A two-helix minibinder for a Salmonella phage tail assembly protein

Our starting design is a minibinder of 63 residues that lays its first helix across a mostly helical surface of the target, a phage tail assembly protein from Salmonella. All the structures and binding outcomes here are predicted by computation, and none is measured.

Here is the target: MTDKQTLTVAGELEYGVAFNGELHYDFEMGLSTMEQTYQALDATEAACGTTEGAKADLYYRMALMARTLRRLGTIPPDALTPELLLAELTAEDYDRLLDATIAVKKKRQRVKSDTPDSALPSSPSAPTA

And here is the starting binder: SPARRAEKRRAARLFARLAVLHVEDILDEGRRAGDSPAEVAREIEDARALYARLMQAVIDEPD

Structure prediction before any mutation:
Amino acid sequence: MTDKQTLTVAGELEYGVAFNGELHYDFEMGLSTMEQTYQALDATEAACGTTEGAKADLYYRMALMARTLRRLGTIPPDALTPELLLAELTAEDYDRLLDATIAVKKKRQRVKSDTPDSALPSSPSAPTA
Amino acid sequence: SPARRAEKRRAARLFARLAVLHVEDILDEGRRAGDSPAEVAREIEDARALYARLMQAVIDEPD
Repeated sequence: MTDKQTLTVAGELEYGVAFNGELHYDFEMGLSTMEQTYQALDATEAACGTTEGAKADLYYRMALMARTLRRLGTIPPDALTPELLLAELTAEDYDRLLDATIAVKKKRQRVKSDTPDSALPSSPSAPTA
Repeated sequence: SPARRAEKRRAARLFARLAVLHVEDILDEGRRAGDSPAEVAREIEDARALYARLMQAVIDEPD
């Protein structure tokens, strides 16, 4: 039923992420999985020594974003890390990635709405009191 | 085993923390997107229920 390509949103950063002397702008955002979410927090505890506090919260968000991005420019997947995003991603571009995350969620909701139903009664009237 | 029990306790603790972080993200994303209060409330309830089930599943695994 669901095609992985229909679960992603493409976009473009404003300021870009620097990697190996180049700026990377184009991205493809997917929908995070529970495994990716757990892995992001697991990585946060390993890197920060805690899962609580402002620094850990920021690391967690970068770790989750790094796992949720399907692609950022031509950055090798192994190099698309929380550390890279902490060092090179601007707050303005993080907002763009969050907007893309919202767009992915809405795209999946549209797919749910467009899925054929077995038997759905058409528009029943609700009485007005 | 003690090691397995420690791993289970850690996983449960991480799920509890994820519940908090996920609820915070739902609230922030809802404000950004202008989502209705009903949609935001539903997402929060779904997230809390999910993490409660994940924590229980870890607890129920054999030691």

Let's walk along that first helix. Binder R10 and R13 meet an acidic patch formed by target D42 and E45. Binder L14, F15, L18 and L21 cover a hydrophobic surface around target Y38, L41 and Y60, while R17 reaches toward a target loop. Further on, binder E24 and D25 pair with target R61, E29 with target K105, and R32 with target D95. The second helix contributes L50 and Y51, both resting on target M34. Each mutant is made from the running best and compared with it, and every change is in the binder.

1. We begin with A11W, at an alanine that sits against target Y38. The change is predicted to weaken binding. Tryptophan still meets Y38 but gains no other steady partner, so its bulk may be awkward to accommodate. We keep the alanine.

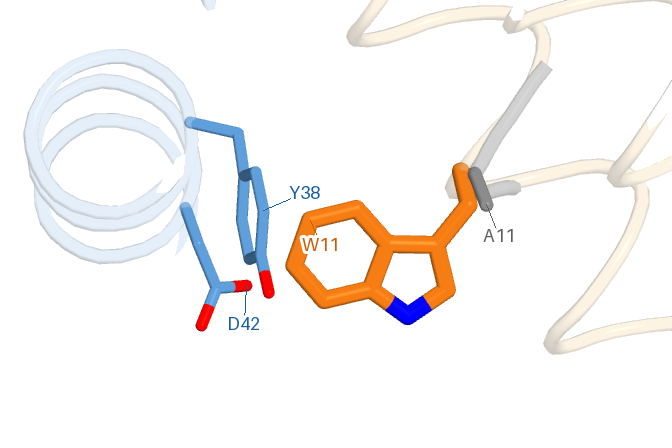
A11W beside target Y38 and D42, with the old side chain in gray, the new one in orange and target residues in blue. Dashes in these pictures mark polar contacts in a single prediction; the text follows the consensus of the predictions, so the two can differ.

2. F15L replaces a phenylalanine that also leans on target Y38. The modelled interaction stays about the same, and the running best is unchanged. Leucine makes no lasting contact with the target, which suggests that the ring's contact with Y38 contributes little.

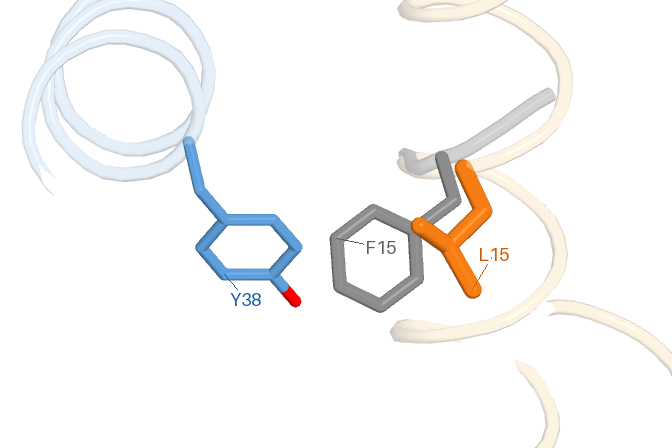
F15L, shown with target Y38.

3. Next is D28S, at an aspartate that only grazes target L98. This mutant is favored by the calculation and becomes the running best. Serine holds no steady contact, so a new interaction doesn't explain the gain. Perhaps it helps to remove a negative charge near the target helix that carries D95 and D99.

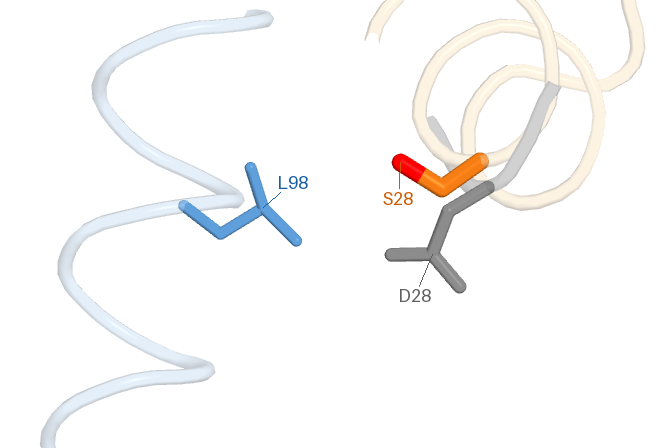
D28S, shown with target L98.

4. R10H changes the arginine that forms salt bridges with target D42 and E45. The modelled interaction gets much weaker. Histidine reaches the same acids through hydrogen bonds, but it is mostly uncharged at neutral pH. The likely lesson is that this patch needs a full positive charge opposite it.

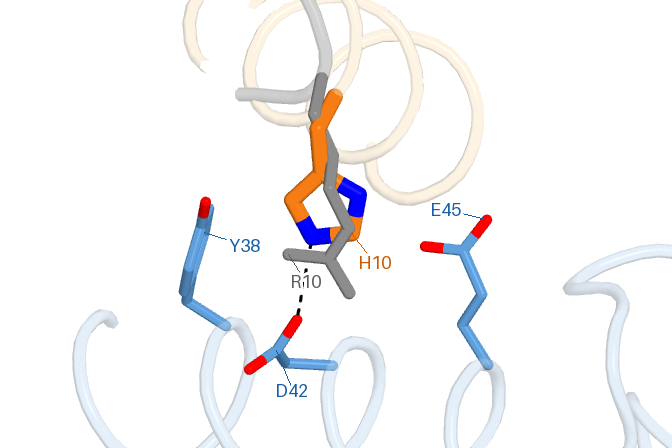
R10H among target Y38, D42 and E45.

5. Over on the second helix, Y51F takes the hydroxyl off a tyrosine that rests on target M34. It is strongly disfavored by the calculation. The binder can no longer be placed reliably, so we have no new contacts to read. The hydroxyl seems to matter, although the contact with M34 doesn't tell us why.

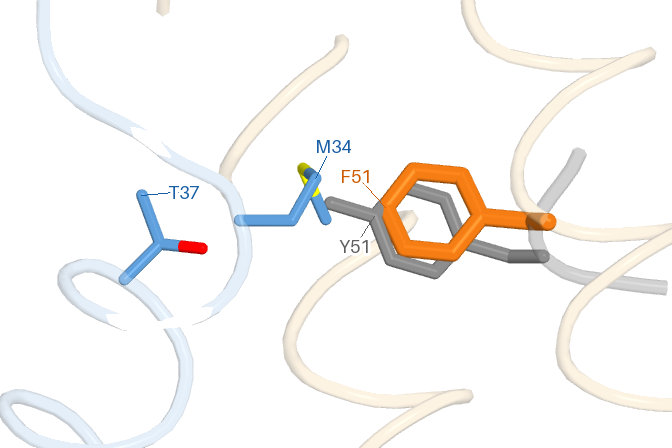
Y51F beside target M34 and T37.

6. Now consider a pair, F15K/R17A. Binder F15 touches target Y38, while R17 lies along target L41 and E52, hydrogen-bonds to the backbone of T51 and forms a salt bridge with D57. Together the changes are predicted to weaken binding greatly. No dependable bound arrangement emerges. Losing such a well-connected arginine is a plausible cause, but this mutant can't separate that from putting a lysine beside a hydrophobic surface.

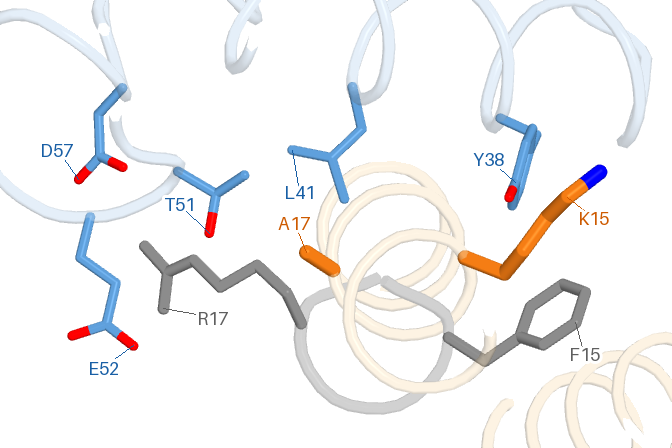
F15K/R17A laid onto the earlier design's pose, with target Y38, L41, T51, E52 and D57.

7. R17M changes that arginine alone, at the spot where it meets target L41, T51, E52 and D57. Predicted binding is far weaker, and the binder's position becomes uncertain. Methionine offers a long, flexible side chain without the charge or the hydrogen-bond donors, so nonpolar contact alone appears insufficient here.

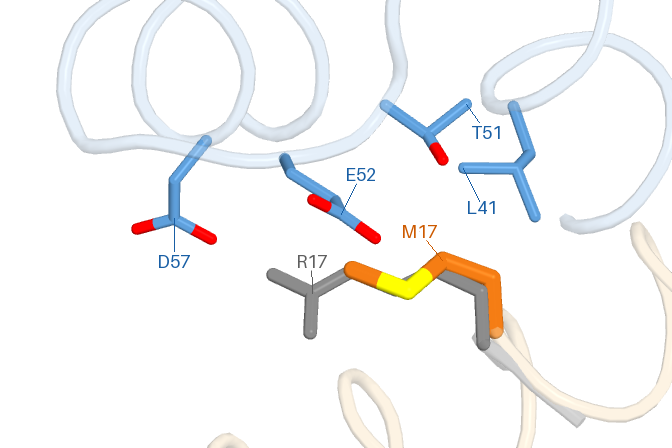
R17M with target L41, T51, E52 and D57.

8. R17Q puts a neutral, polar side chain in place of the same link between the target's T51 loop and D57. The modelled interaction gets weaker, and R17 stays. Glutamine touches target L41 and T51 and keeps the backbone hydrogen bond, but loses the D57 salt bridge and the E52 contact. That surviving hydrogen bond may be why it costs less than methionine does.

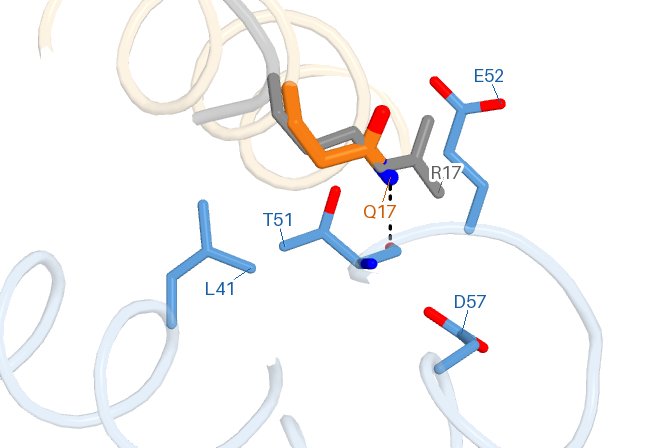
R17Q with target L41, T51, E52 and D57.

9. With S28V we return to the serine, which has no regular partner on the target. The change is predicted to strengthen binding, and we carry V28 forward. Valine only brushes target L98, which is thin evidence for a mechanism. Still, the progression from aspartate to serine to valine fits a preference for an uncharged, somewhat hydrophobic neighbor to that leucine.

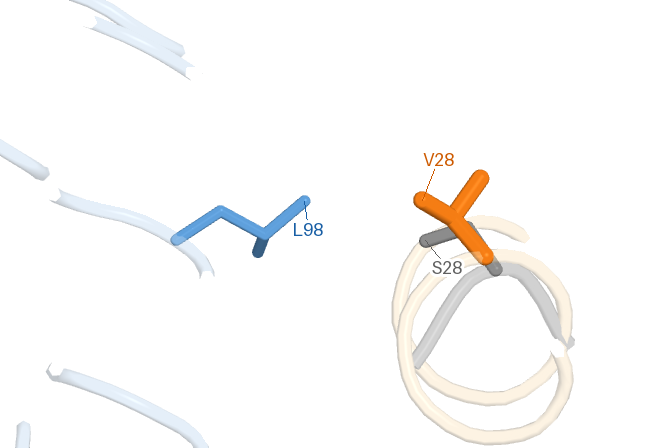
S28V, shown with target L98.

10. R32K/Y51F alters both helices. In the running best, R32 lies against target D95, L98 and I102 and forms salt bridges with D95 and D99, while binder Y51 rests on target M34. The calculation strongly disfavors the pair and gives no trustworthy placement. Y51F was very costly by itself and could account for this, so we learn little about the lysine.

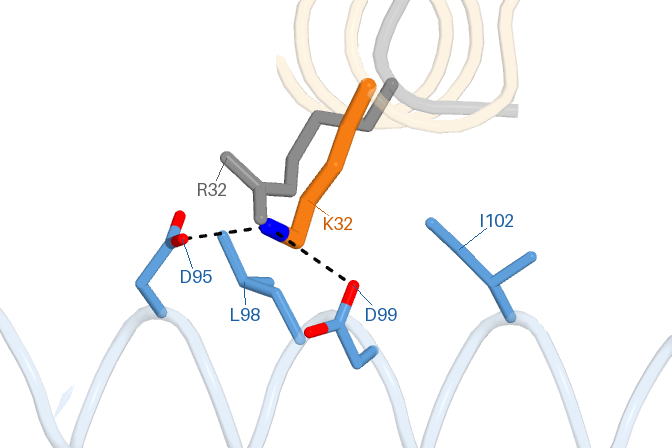
The R32K change with target D95, L98, D99 and I102.

11. L21W enlarges a leucine that sits against target Y60. The modelled interaction gets far weaker. Tryptophan spreads across target L41, T51, D57 and Y60, but binder R17 loses its salt bridge with D57. The large ring probably intrudes on the space that arginine needs. Notice that a side chain can touch more of the target while displacing something more valuable.

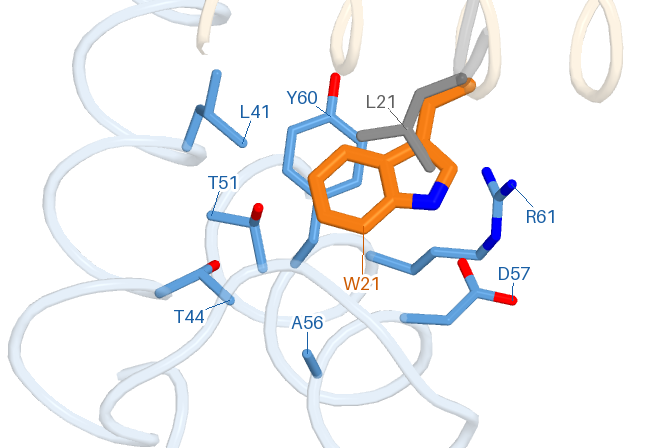
L21W among target L41, T44, T51, A56, D57, Y60 and R61.

12. L21R/E29W changes that same leucine on target Y60, along with a glutamate that lies against target L98 and I102 and pairs with K105. This mutant is heavily disfavored by the calculation, which settles on no reliable complex. It puts a charge at a hydrophobic contact and also removes the acid opposite K105. Either change, or both, could be responsible.

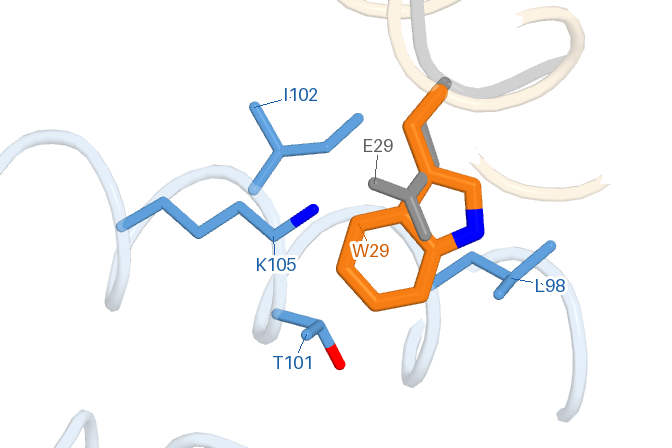
The E29W change with target L98, T101, I102 and K105.

13. A41E adds a charge to the binder's second helix, at an alanine with no sustained target contact. Predicted binding is essentially unchanged, so we keep the running best. Glutamate finds no partner either, as we might expect of a position outside the interface.

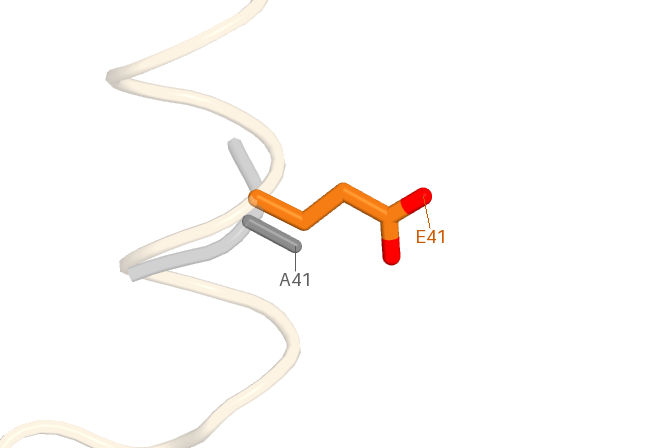
A41E, with no target residue near enough to draw.

14. In E29R/L50F, we reverse the charge of the glutamate by target L98, I102 and K105, and enlarge a leucine on target M34. The pair is predicted to weaken binding. Binder R29 keeps the hydrophobic contacts and hydrogen-bonds to target T101, but brings a positive charge close to K105. Binder F50 still meets target M34, and elsewhere D25 loses its salt bridge with target R61. Repulsion and lost charge pairing are reasonable suspects, though neither change is tested alone.

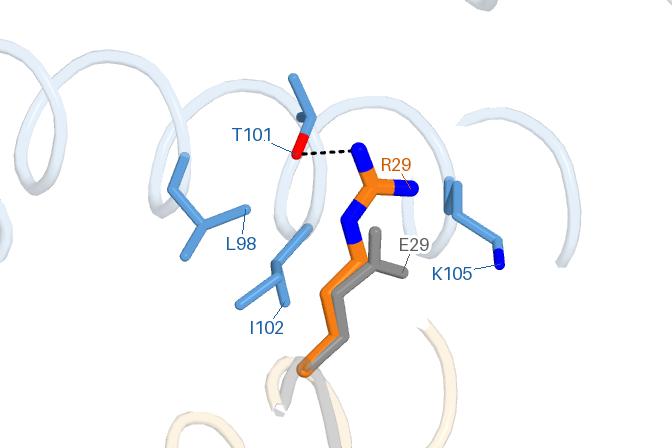
The E29R change with target L98, T101, I102 and K105.

15. R48V replaces a second-helix arginine that doesn't consistently touch the target. It is disfavored by the calculation. Valine makes no steady contact either, so the interface offers no explanation. One possibility is that valine, branched close to the backbone and a poorer helix former, unsettles the binder's own structure.

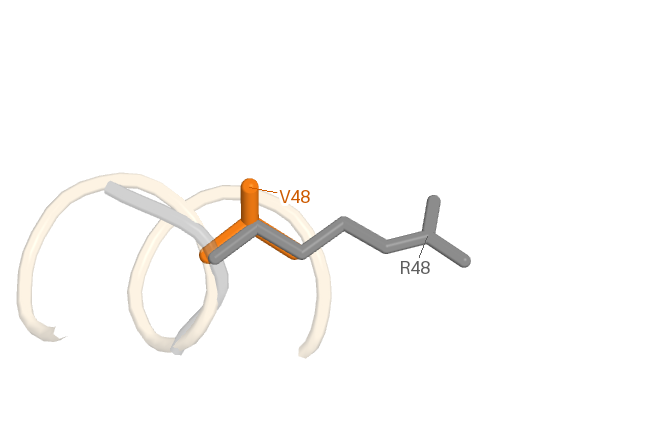
R48V, with no target residue near enough to draw.

16. E29N puts a shorter, neutral side chain where glutamate touches target L98 and I102 and pairs with K105. Here the modelled interaction weakens sharply. Asparagine retains only the I102 contact, and a new hydrogen bond from binder R32 to the backbone of target D95 doesn't compensate. Taken with the other mutants at this position, the result suggests that both reach and negative charge matter.

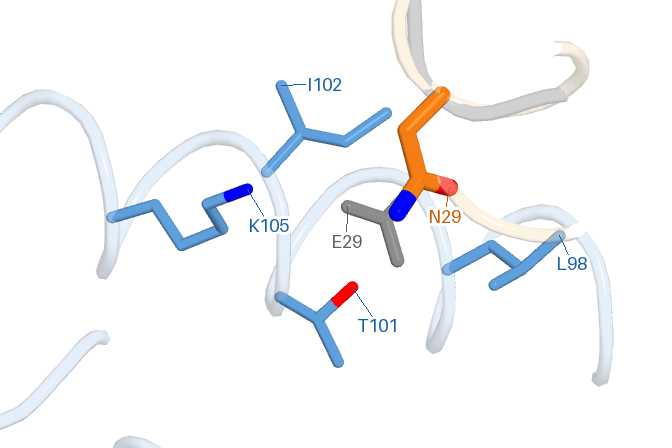
E29N with target L98, T101, I102 and K105.

17. H22Q/E43R changes one residue in each helix, neither in steady contact with the target. The modelled interaction gets stronger, and both changes enter the running best. Binder Q22 still has no regular partner, while R43 just skims target Q109. Those contacts hardly explain the gain. A more positive binder may suit this acid-rich site, or its helices may sit together better, but we can't credit either change separately.

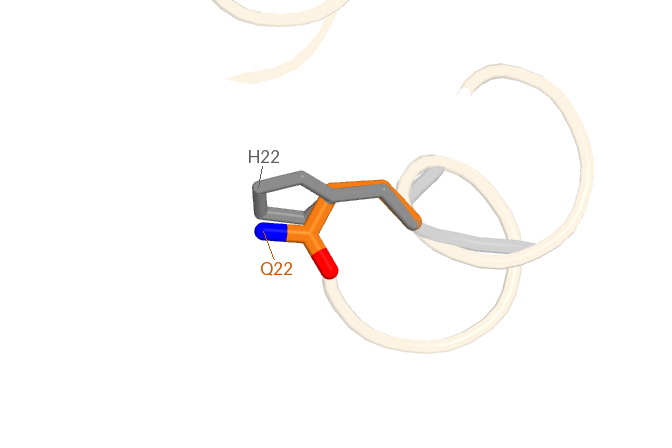
The H22Q change, with no target residue near enough to draw.

18. F15E/R32L replaces the phenylalanine on target Y38 and the arginine that covers target L98 and I102 while pairing with D95 and D99. The combination is predicted to weaken binding severely, leaving the bound arrangement unresolved. Leucine can't form those salt bridges, and glutamate may be poorly suited to the surface around Y38. How the cost divides between them is unknown.

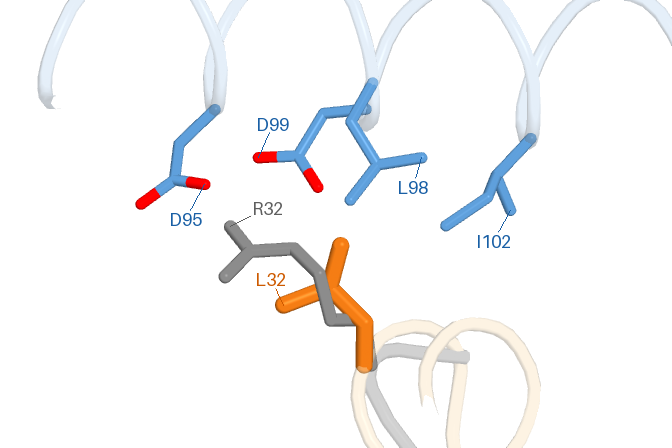
The R32L change laid onto the earlier design's pose, with target D95, L98, D99 and I102.

The best design overall is therefore mutant 17, which differs from the start by H22Q/D28V/E43R. It is predicted to bind far more strongly than the starting design, and its interface is modelled with confidence.

Here is its sequence: SPARRAEKRRAARLFARLAVLQVEDILVEGRRAGDSPAEVARRIEDARALYARLMQAVIDEPD

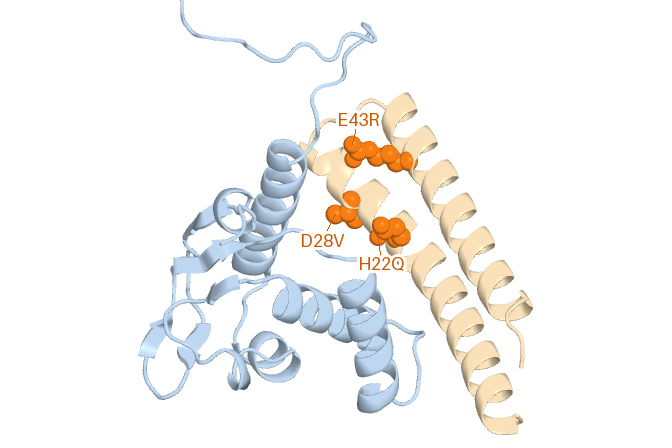
The whole final complex, with the target in pale blue, the binder in pale orange and the side chains that differ from the start as orange spheres.

So what does this target want from a binder? The predictions favor a helix with a hydrophobic middle and well-matched charges around it. Binder L14, L18 and L21 cover the surface around target Y38, L41 and Y60, although the first two are never varied here. Leucine is preferred to tryptophan at binder position 21, while position 15 accepts either phenylalanine or leucine. On the second helix, L50 and Y51 cover target M34, with tyrosine strongly preferred to phenylalanine at 51.

For the charges, the clearest predicted preferences are arginine at binder position 10 for target D42 and E45, arginine at 17 for target D57 and the T51 backbone, and glutamate at 29 for target K105. Binder R32 fits target D95 and D99 well, though it is only ever changed alongside another residue. Binder R13, E24 and D25 supply further salt bridges whose importance is untested. At the margins, the calculation favors a small hydrophobic side chain at binder position 28, and Q22 together with R43.

The predictions argue against neutralizing binder R10, R17 or E29, crowding positions 11 or 21 with tryptophan, and leaving an aspartate at 28. They also disfavor valine in place of R48, so even a residue with no steady target contact deserves some care.